# Reading an antibody interface on a DUF4314 protein

Our target was a DUF4314 domain-containing protein from Eubacteriales: MNANQWNYRVQYARDHYPPGTRVRLLNMPDDPQPIPPGTTGTVLAVDDAGQLLMNWDNGRALSLLPGTDSFEVISRPKAKDVQRHKGEAR

Our starting binder was this antibody Fv: VH: EVQLVESGGGLVQPGRSLRLSCTASGFPFKNKQMDWVRQAPGKGLEWVAEIFSLEGEVHTEYAESVKGRFTISRDDSKSIVYLQMNSLRTEDTALYYCTRFSANRGEAIPVQYMMVWGKGTTVTVSS VL: DIQMTQSPSSVSASVGDRVTITCRASQSISSFLNWYQQKPGKAPKLLIYKASSLRSGVPSRFSGSGSGTDFTLTISSLQPEDFASYFCQQVFSPPFTFGGGTKVEME

Structure prediction before any mutation:
């Protein structure tokens, strides 16, 4: 757990955006080369800072920041398919 | 143009209630963390409350000085943040700002900051 | 709660002066400190985030330094538009507390 980690925000993100979650980006402010609005992608993991590590459908990997970026969830994996990651750090 | 516009301030007696509104425009409001910050006349800034929403689950935090009396809420369909202020005291007199949090992405651990501020709405609590 | 102690509370200075403002946190906040400028009658504006990174468009005469508990904002050569109040804010953990502010005023 690194210095700017809010445990509740990381846990909320892990609970709501498990690996396999599909999202559509709405707005990514303050980035010099943002993912274009409307792009869809898949959540690969939630890191220890609460960032969503992404596989965007356009081939990009730029992370998604809950609370900063606007996005909508398209679908989530079924509960039986979700893997809980212990000690995941980045 | 990105804007935050606060409203609902006024002159009220101690013990009364007031509801502030903050209307956001120029950006998609859903999922954005929003905060209230106040500034008493001639004084510094005091963080008041935050609201962070994940898929219908809402997290709120409050400064100890307002906990139990103030409630932050939001209406994403209207792009509005509210601050319900109950049991007002003279020390709640301040200019109340609505702010939008943001974060830098180019770091291994993002640092958050208040990027967008409204002009504020004045609350005066006086007998 | 993390307390932010900012000093001085005010400074009188002239155009061209070097001005130094400090913030001390009651516990380590790493580099999770921001600086804001506020002119009279206006809302605060972000100057510096993560202790030392300038917001786009902020003049290079502004610089920030420090980590842990001790942080400094420096204006290398004060300009007329720099007379304002300056606030630090820790963003390490809620509540995200501010320093008491420093008013930089014309001598």
């Amino acid at each position: 757990m690194n210095a700017n980690q809010w445990n509740y925000r990381v846990q909320y993100a892990r609970d709501h955006y498990p690996p396999g979650t599909r999202v559509r980006l709405l707005n990514m402010p303050d980035d010099p080369q943002p993912i274009p609005p409307g792009t869809t992608g898949t959540v690969l993991a939630v890191d220890d800072a609460g960032q969503l590590l992404m596989n965007w459908d356009n081939g990009r990997a730029l992370s998604l920041l809950p609370g900063t970026d606007s996005f909508e969830v398209i679908s989530r994996p079924k509960a039986k398919d979700v893997q809980r990651h212990k000690g995941e750090a980045r | 143009e990105v804007q935050l516009v606060e409203s609902g301030g006024g002159l009220v007696q101690p013990g009364r209630s007031l509801r502030l509104s903050c209307t956001a425009s120029g950006f998609p409001f859903k999922n954005k963390q929003m905060d209230w910050v106040r500034q008493a006349p001639g004084k510094g800034l005091e963080w008041v409350a935050e609201i962070f929403s994940l898929e219908g689950e809402v997290h709120t935090e409050y400064a100890e000085s307002v906990k139990g009396r103030f409630t932050i809420s939001r209406d994403d369909s209207k792009s509005i943040v509210y601050l319900q202020m109950n049991s007002l005291r003279t020390e709640d007199t301040a200019l109340y700002y609505c702010t939008r949090f943001s974060a830098n992405r180019g770091e291994a651990i993002p640092v958050q900051y208040m990027m967008v501020w409204g002009k504020g709405t004045t609350v005066t609590v006086s007998s | 709660d993390i307390q932010m102690t900012q000093s001085p509370s005010s400074v009188s200075a002239s155009v061209g002066d070097r001005v130094t403002i400090t913030c001390r946190a009651s516990q380590s906040i790493s580099s999770f400190l921001n600086w804001y400028q506020q002119k009279p009658g206006k809302a605060p504006k972000l100057l510096i985030y993560k202790a030392s990174s300038l917001r786009s468009g902020v003049p290079s005469r502004f610089s920030g330094s420090g980590s842990g508990t001790d942080f400094t904002l420096t204006i290398s050569s004060l300009q007329p538009e720099d007379f304002a109040s300056y606030f630090c804010q820790q963003v390490f953990s809620p509540p995200f507390t501010f320093g008491g502010g420093t008013k930089v005023e014309m001598e």

The site combined a target helix bearing W6, Y8, R9, Y12 and H16 with two stretches of strand and loop, L26 to D31 and L62 to E72. It offered aromatic surfaces, exposed backbone and the acidic residues D30, D31 and D69. The antibody met it mainly through the three heavy-chain binding loops, CDR-H1, H2 and H3.

I'll mark antibody residues HC for heavy chain or LC for light chain, so unmarked residues are the target's. Numbering runs sequentially along each chain, without an antibody scheme. All the structures and outcomes were predicted by models, and none was tested in the laboratory.

## 1. HC K32N

HC K32N ranked worse than the starting design, which remained the running best. In CDR-H1, the lysine had hydrogen-bonded to target N27, S70 and the backbone of T68. Asparagine is shorter and uncharged, so it may have been unable to reach those partners. The variant could not be placed reliably on the target, leaving that an inference.

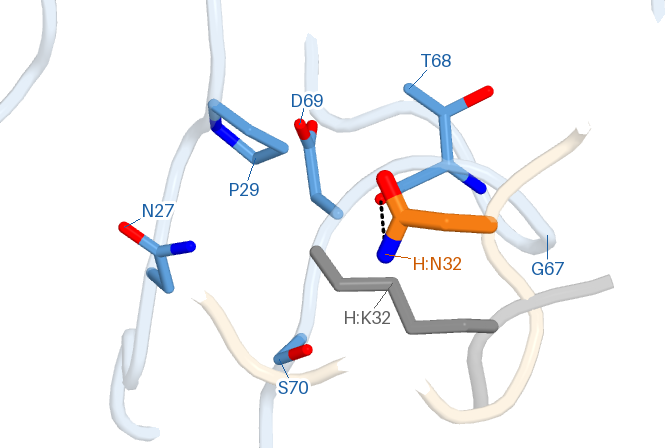
HC K32N, with the old side chain in gray, the new one in orange, and target residues including N27, T68 and S70 in blue. The close-ups each come from a single predicted structure, whose polar contacts are dashed; the description keeps to bonds found in a majority of the models.

## 2. LC F92Y

LC F92Y came out about level in the prediction and was not kept. This CDR-L3 phenylalanine had rested against target A3 and made a backbone hydrogen bond to W6, whereas tyrosine only grazed M1 and N2. Elsewhere, HC P28 gained packing on S70, while HC K30, HC N31 and HC E50 lost hydrogen bonds. So the contacts moved around without a clear net effect.

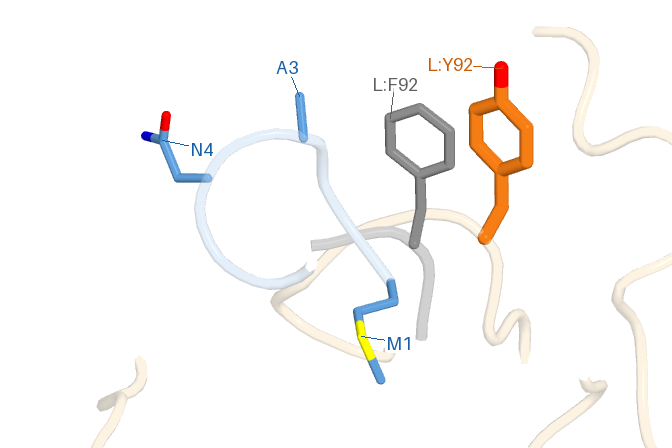
LC F92Y beside target M1, A3 and N4.

## 3. HC E107L

With HC E107L, the antibody was predicted to bind about as tightly as before, and glutamate stayed. Either side chain at this CDR-H3 position merely brushed target Q51, which may explain why exchanging a charge for a hydrocarbon mattered so little. The antibody did shift, giving up some packing on target A3, W6 and L26 at no evident cost.

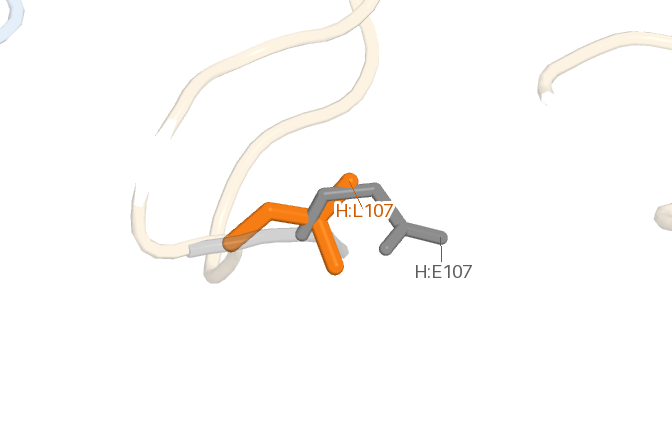
HC E107L, with no target residue near enough to draw.

## 4. HC E55D

HC E55D was predicted to bind more tightly and became the running best. In CDR-H2, glutamate had formed a salt bridge with target R76 and leaned on V73. Aspartate, one methylene shorter, kept the bridge and lay against Y17 instead. LC F32 also gained contact with M1, while HC E50 lost its hydrogen bond to Y8 and LC F92 left A3. The shorter acid plausibly fitted better while preserving the charge pair.

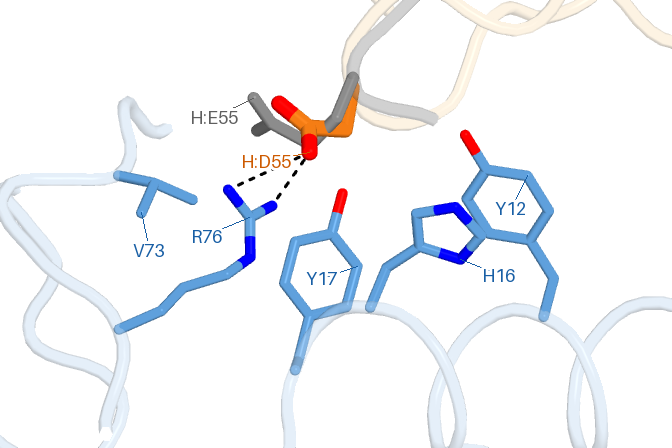
HC E55D among target Y12, H16, Y17, V73 and R76.

## 5. HC S102A

HC S102A came out far behind the new running best in the prediction. The CDR-H3 serine had hydrogen-bonded to target D30. Alanine lacks only the hydroxyl, which suggests that this small donor mattered greatly to the carboxylate facing it. The modelled complex was too uncertain to show what took its place.

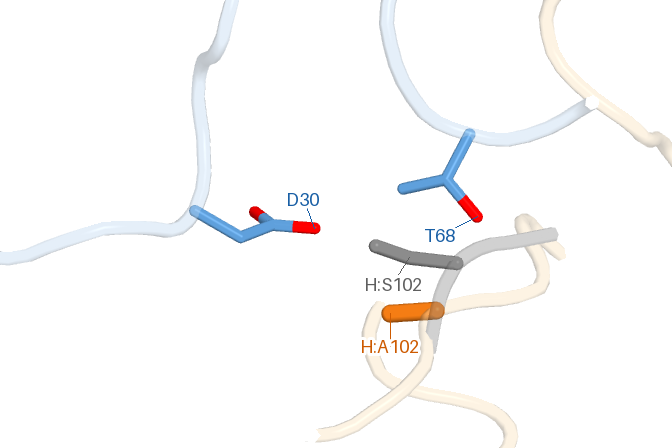
HC S102A with target D30 and T68.

## 6. HC P28R

HC P28R was expected to be a much weaker binder. Proline had sat against target N27, with a backbone hydrogen bond to S70. Arginine replaced a compact ring that restrains the backbone with a long, charged chain, perhaps crowding the site or loosening CDR-H1. There was no dependable structure to distinguish those possibilities.

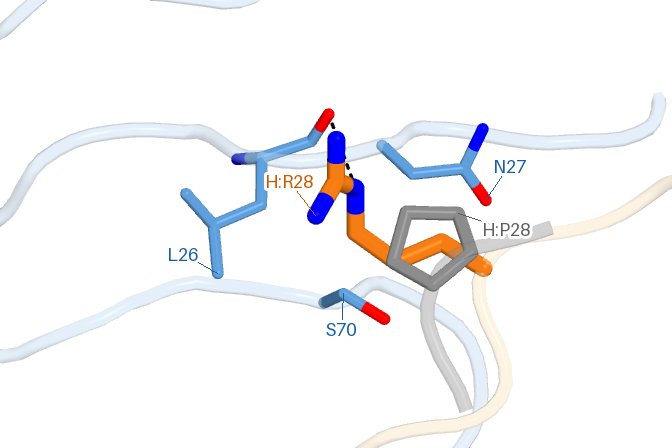
HC P28R next to target L26, N27 and S70.

## 7. HC S102N

HC S102N made a poorer predicted binder, so serine stayed. Its hydrogen bond to target D30 was again at stake, and the new contacts could not be read with confidence. Asparagine can donate hydrogen bonds, but from a bulkier group with a different reach. Alongside the larger setback with alanine, this suggested that both the donor and its placement counted.

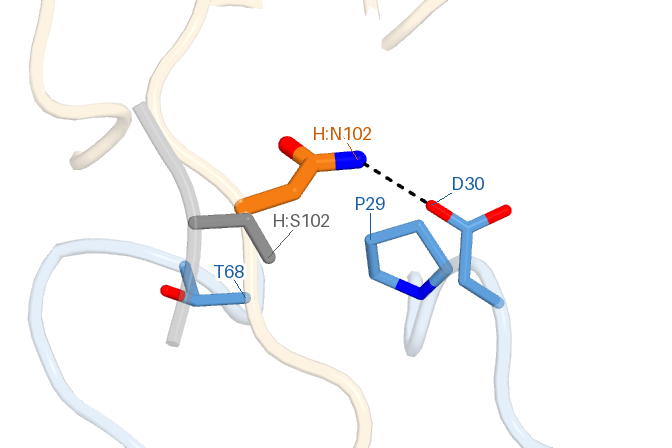
HC S102N near target P29, D30 and T68.

## 8. HC R105L

HC R105L was predicted to bind far more weakly. Consider what this CDR-H3 arginine had been doing: it lay against target M28, L62 and L65, formed salt bridges with D31 and D69, and hydrogen-bonded to the backbone of P29. Leucine yielded no trustworthy binding arrangement. It offered hydrophobic surface, but presumably could not replace arginine's reach, charge and hydrogen bonding.

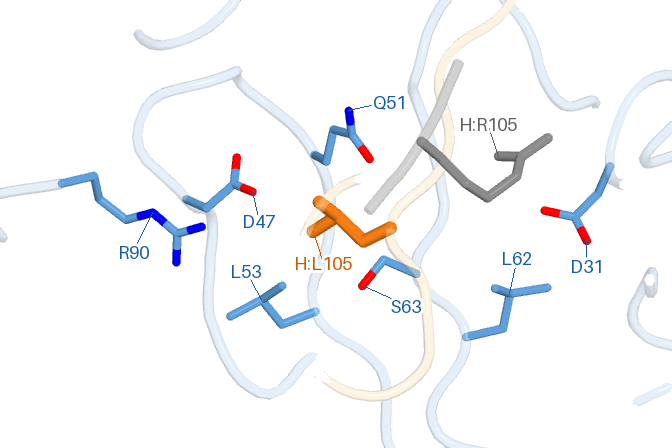
HC R105L with target residues including D31, Q51, L62 and S63.

## 9. HC Q33F

HC Q33F ranked far worse than the running best. The CDR-H1 glutamine had hydrogen-bonded to target R9, while its backbone paired with that of G67. Phenylalanine has no polar side-chain group, and its ring may also have disturbed that close backbone approach. How this variant sat on the target remained unresolved.

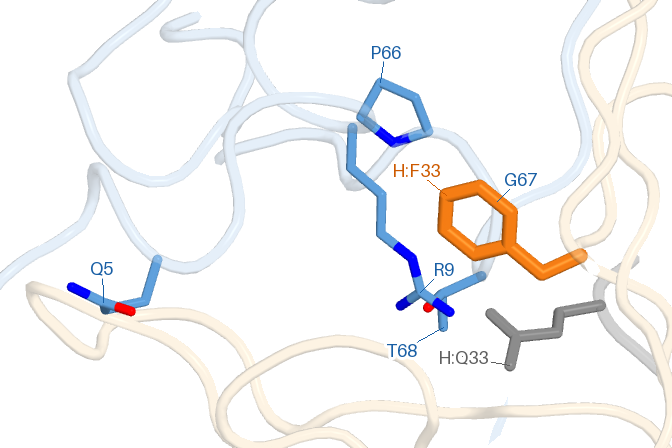
HC Q33F among target Q5, R9, P66, G67 and T68.

## 10. LC S30W

LC S30W was a much poorer predicted binder. This CDR-L1 serine had made no consistent contact with the target, and the tryptophan variant gave no reliable complex, so the contacts did not explain the result. A bulky ring might have disturbed the loop or obstructed the target, but that is conjecture.

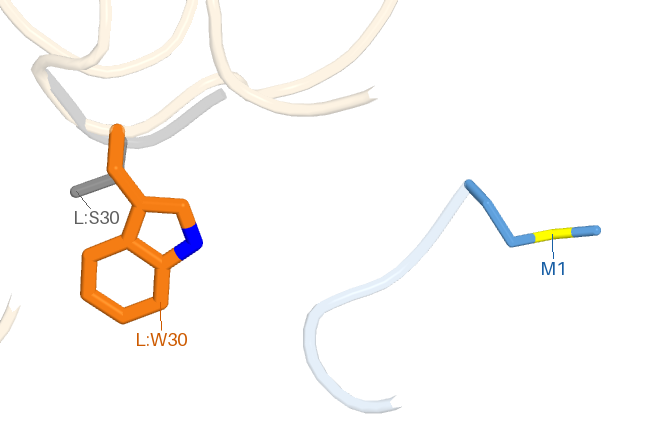
LC S30W beside target M1.

## 11. HC K32T

With HC K32T, the prediction fell far behind the running best, which still carried only HC E55D. There, lysine hydrogen-bonded to target N27 and S70 and lay along T68, D69 and S70. Threonine's contacts could not be established. Like asparagine, it is polar but short and neutral, so the position appeared to need lysine's length, its charge, or both.

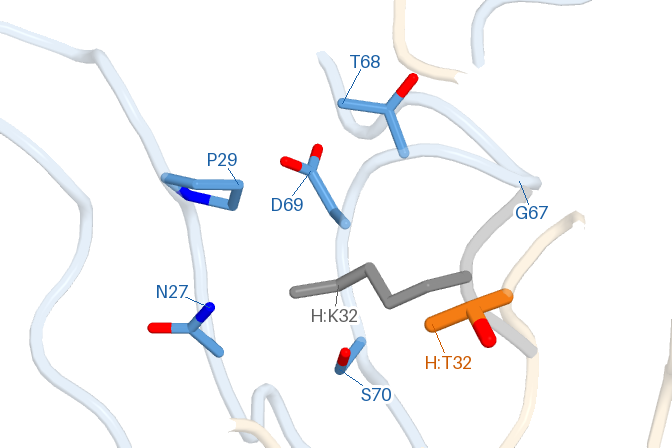
HC K32T with target residues including N27, T68, D69 and S70.

## 12. HC L54N

HC L54N was expected to be a weaker binder and was set aside. In CDR-H2, leucine had nestled against target Y12 and P66. Asparagine kept the packing and backbone hydrogen bond with Y12 and added packing and a hydrogen bond with Y17, but lost P66. Other heavy-chain packing increased, while the light chain lost contacts with M1. Notice that an added hydrogen bond did not ensure a gain, probably because this ring-rich patch suited a hydrophobic side chain.

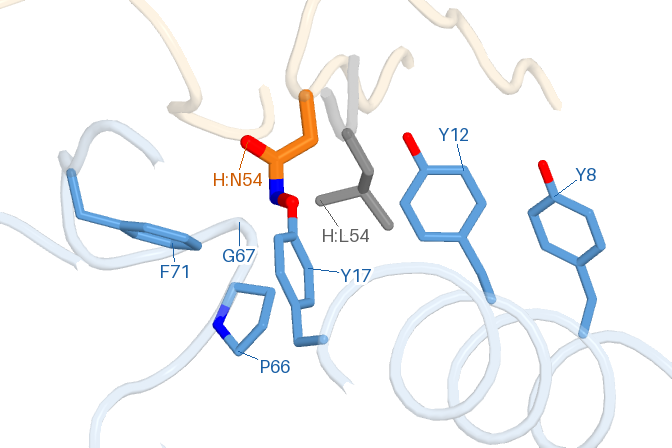
HC L54N amid target residues including Y12, Y17, P66 and F71.

## 13. HC N104T

HC N104T came out ahead in the prediction and joined HC E55D in the running best. Both asparagine and threonine only skimmed target L65, so direct contacts offered no explanation. Threonine's branched side chain may have steadied CDR-H3 between HC S102 and HC R105.

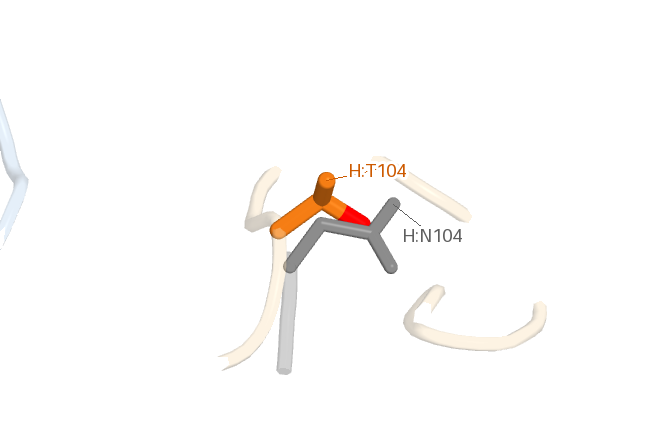
HC N104T, with no target residue within drawing range.

## 14. HC P28A

HC P28A ranked worse than that updated design, and proline stayed. Alanine preserved the contact with target N27 and the backbone hydrogen bond to S70 but lost proline's packing on L26, while HC K32 gained contact with P29. Since both small alanine and large arginine fell short, proline's particular shape or its backbone restraint seemed to matter.

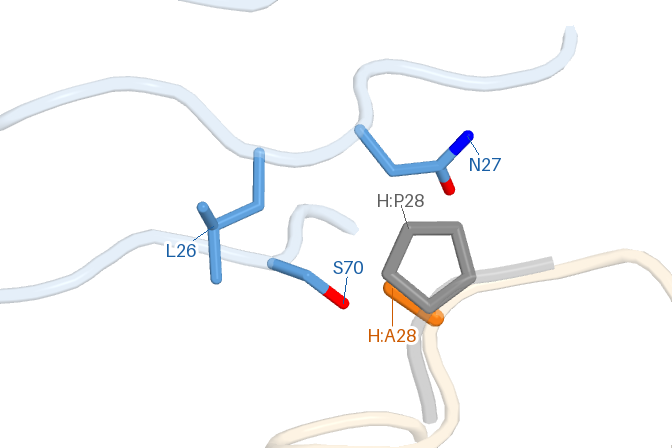
HC P28A alongside target L26, N27 and S70.

## 15. HC F29L

HC F29L was a better predicted binder and was carried forward. Neither phenylalanine nor leucine had more than a glancing contact with target S70, but the neighbours changed. HC P28 gained packing on S70 and lost it on L26, HC K30 settled against F71 and E72, and HC K32 lost packing on T68. The smaller hydrophobic residue may have let CDR-H1 sit more closely along the target strand.

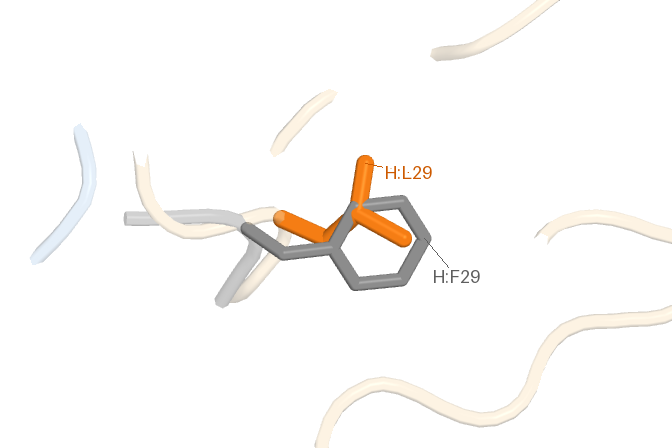
HC F29L, with no target residue close enough to appear.

## What this target wanted from a binder

The overall best design carried HC F29L/E55D/N104T and ranked far better than the start, with a confidently modelled interface.

Its sequence was: VH: EVQLVESGGGLVQPGRSLRLSCTASGFPLKNKQMDWVRQAPGKGLEWVAEIFSLDGEVHTEYAESVKGRFTISRDDSKSIVYLQMNSLRTEDTALYYCTRFSATRGEAIPVQYMMVWGKGTTVTVSS VL: DIQMTQSPSSVSASVGDRVTITCRASQSISSFLNWYQQKPGKAPKLLIYKASSLRSGVPSRFSGSGSGTDFTLTISSLQPEDFASYFCQQVFSPPFTFGGGTKVEME

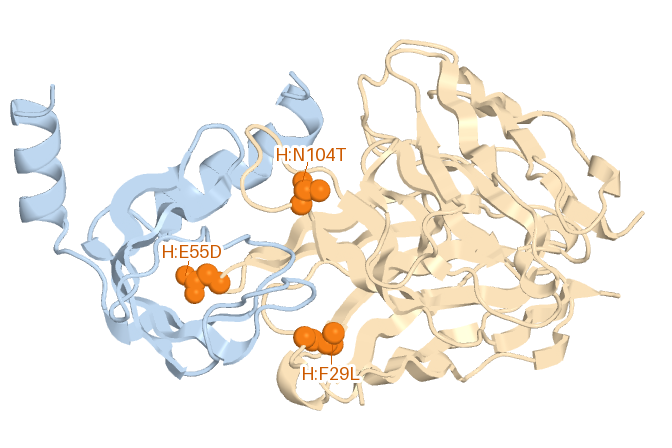
The whole final complex, with the target pale blue, the binder pale orange and the side chains of HC F29L/E55D/N104T as orange spheres.

So what should you take away? At the target's acidic loops, the predictions favored a long, positive side chain at HC 105, facing D31 and D69, and a small hydroxyl at HC 102, facing D30. In CDR-H1, they favored proline at HC 28, lysine at HC 32 and polar glutamine at HC 33. Near the helix, where HC F52 lay against Y8 and R9, they preferred hydrophobic leucine at HC 54 and a short acid at HC 55, paired with R76.

The modelled gains came from modest substitutions, including leucine at HC 29 and threonine at HC 104, which hardly met the target. The predictions argued against replacing the interface's HC K32 or HC R105 with shorter neutral residues, removing the hydroxyl at HC 102, making HC 54 polar, or adding bulk at HC 28, HC 33 or LC 30.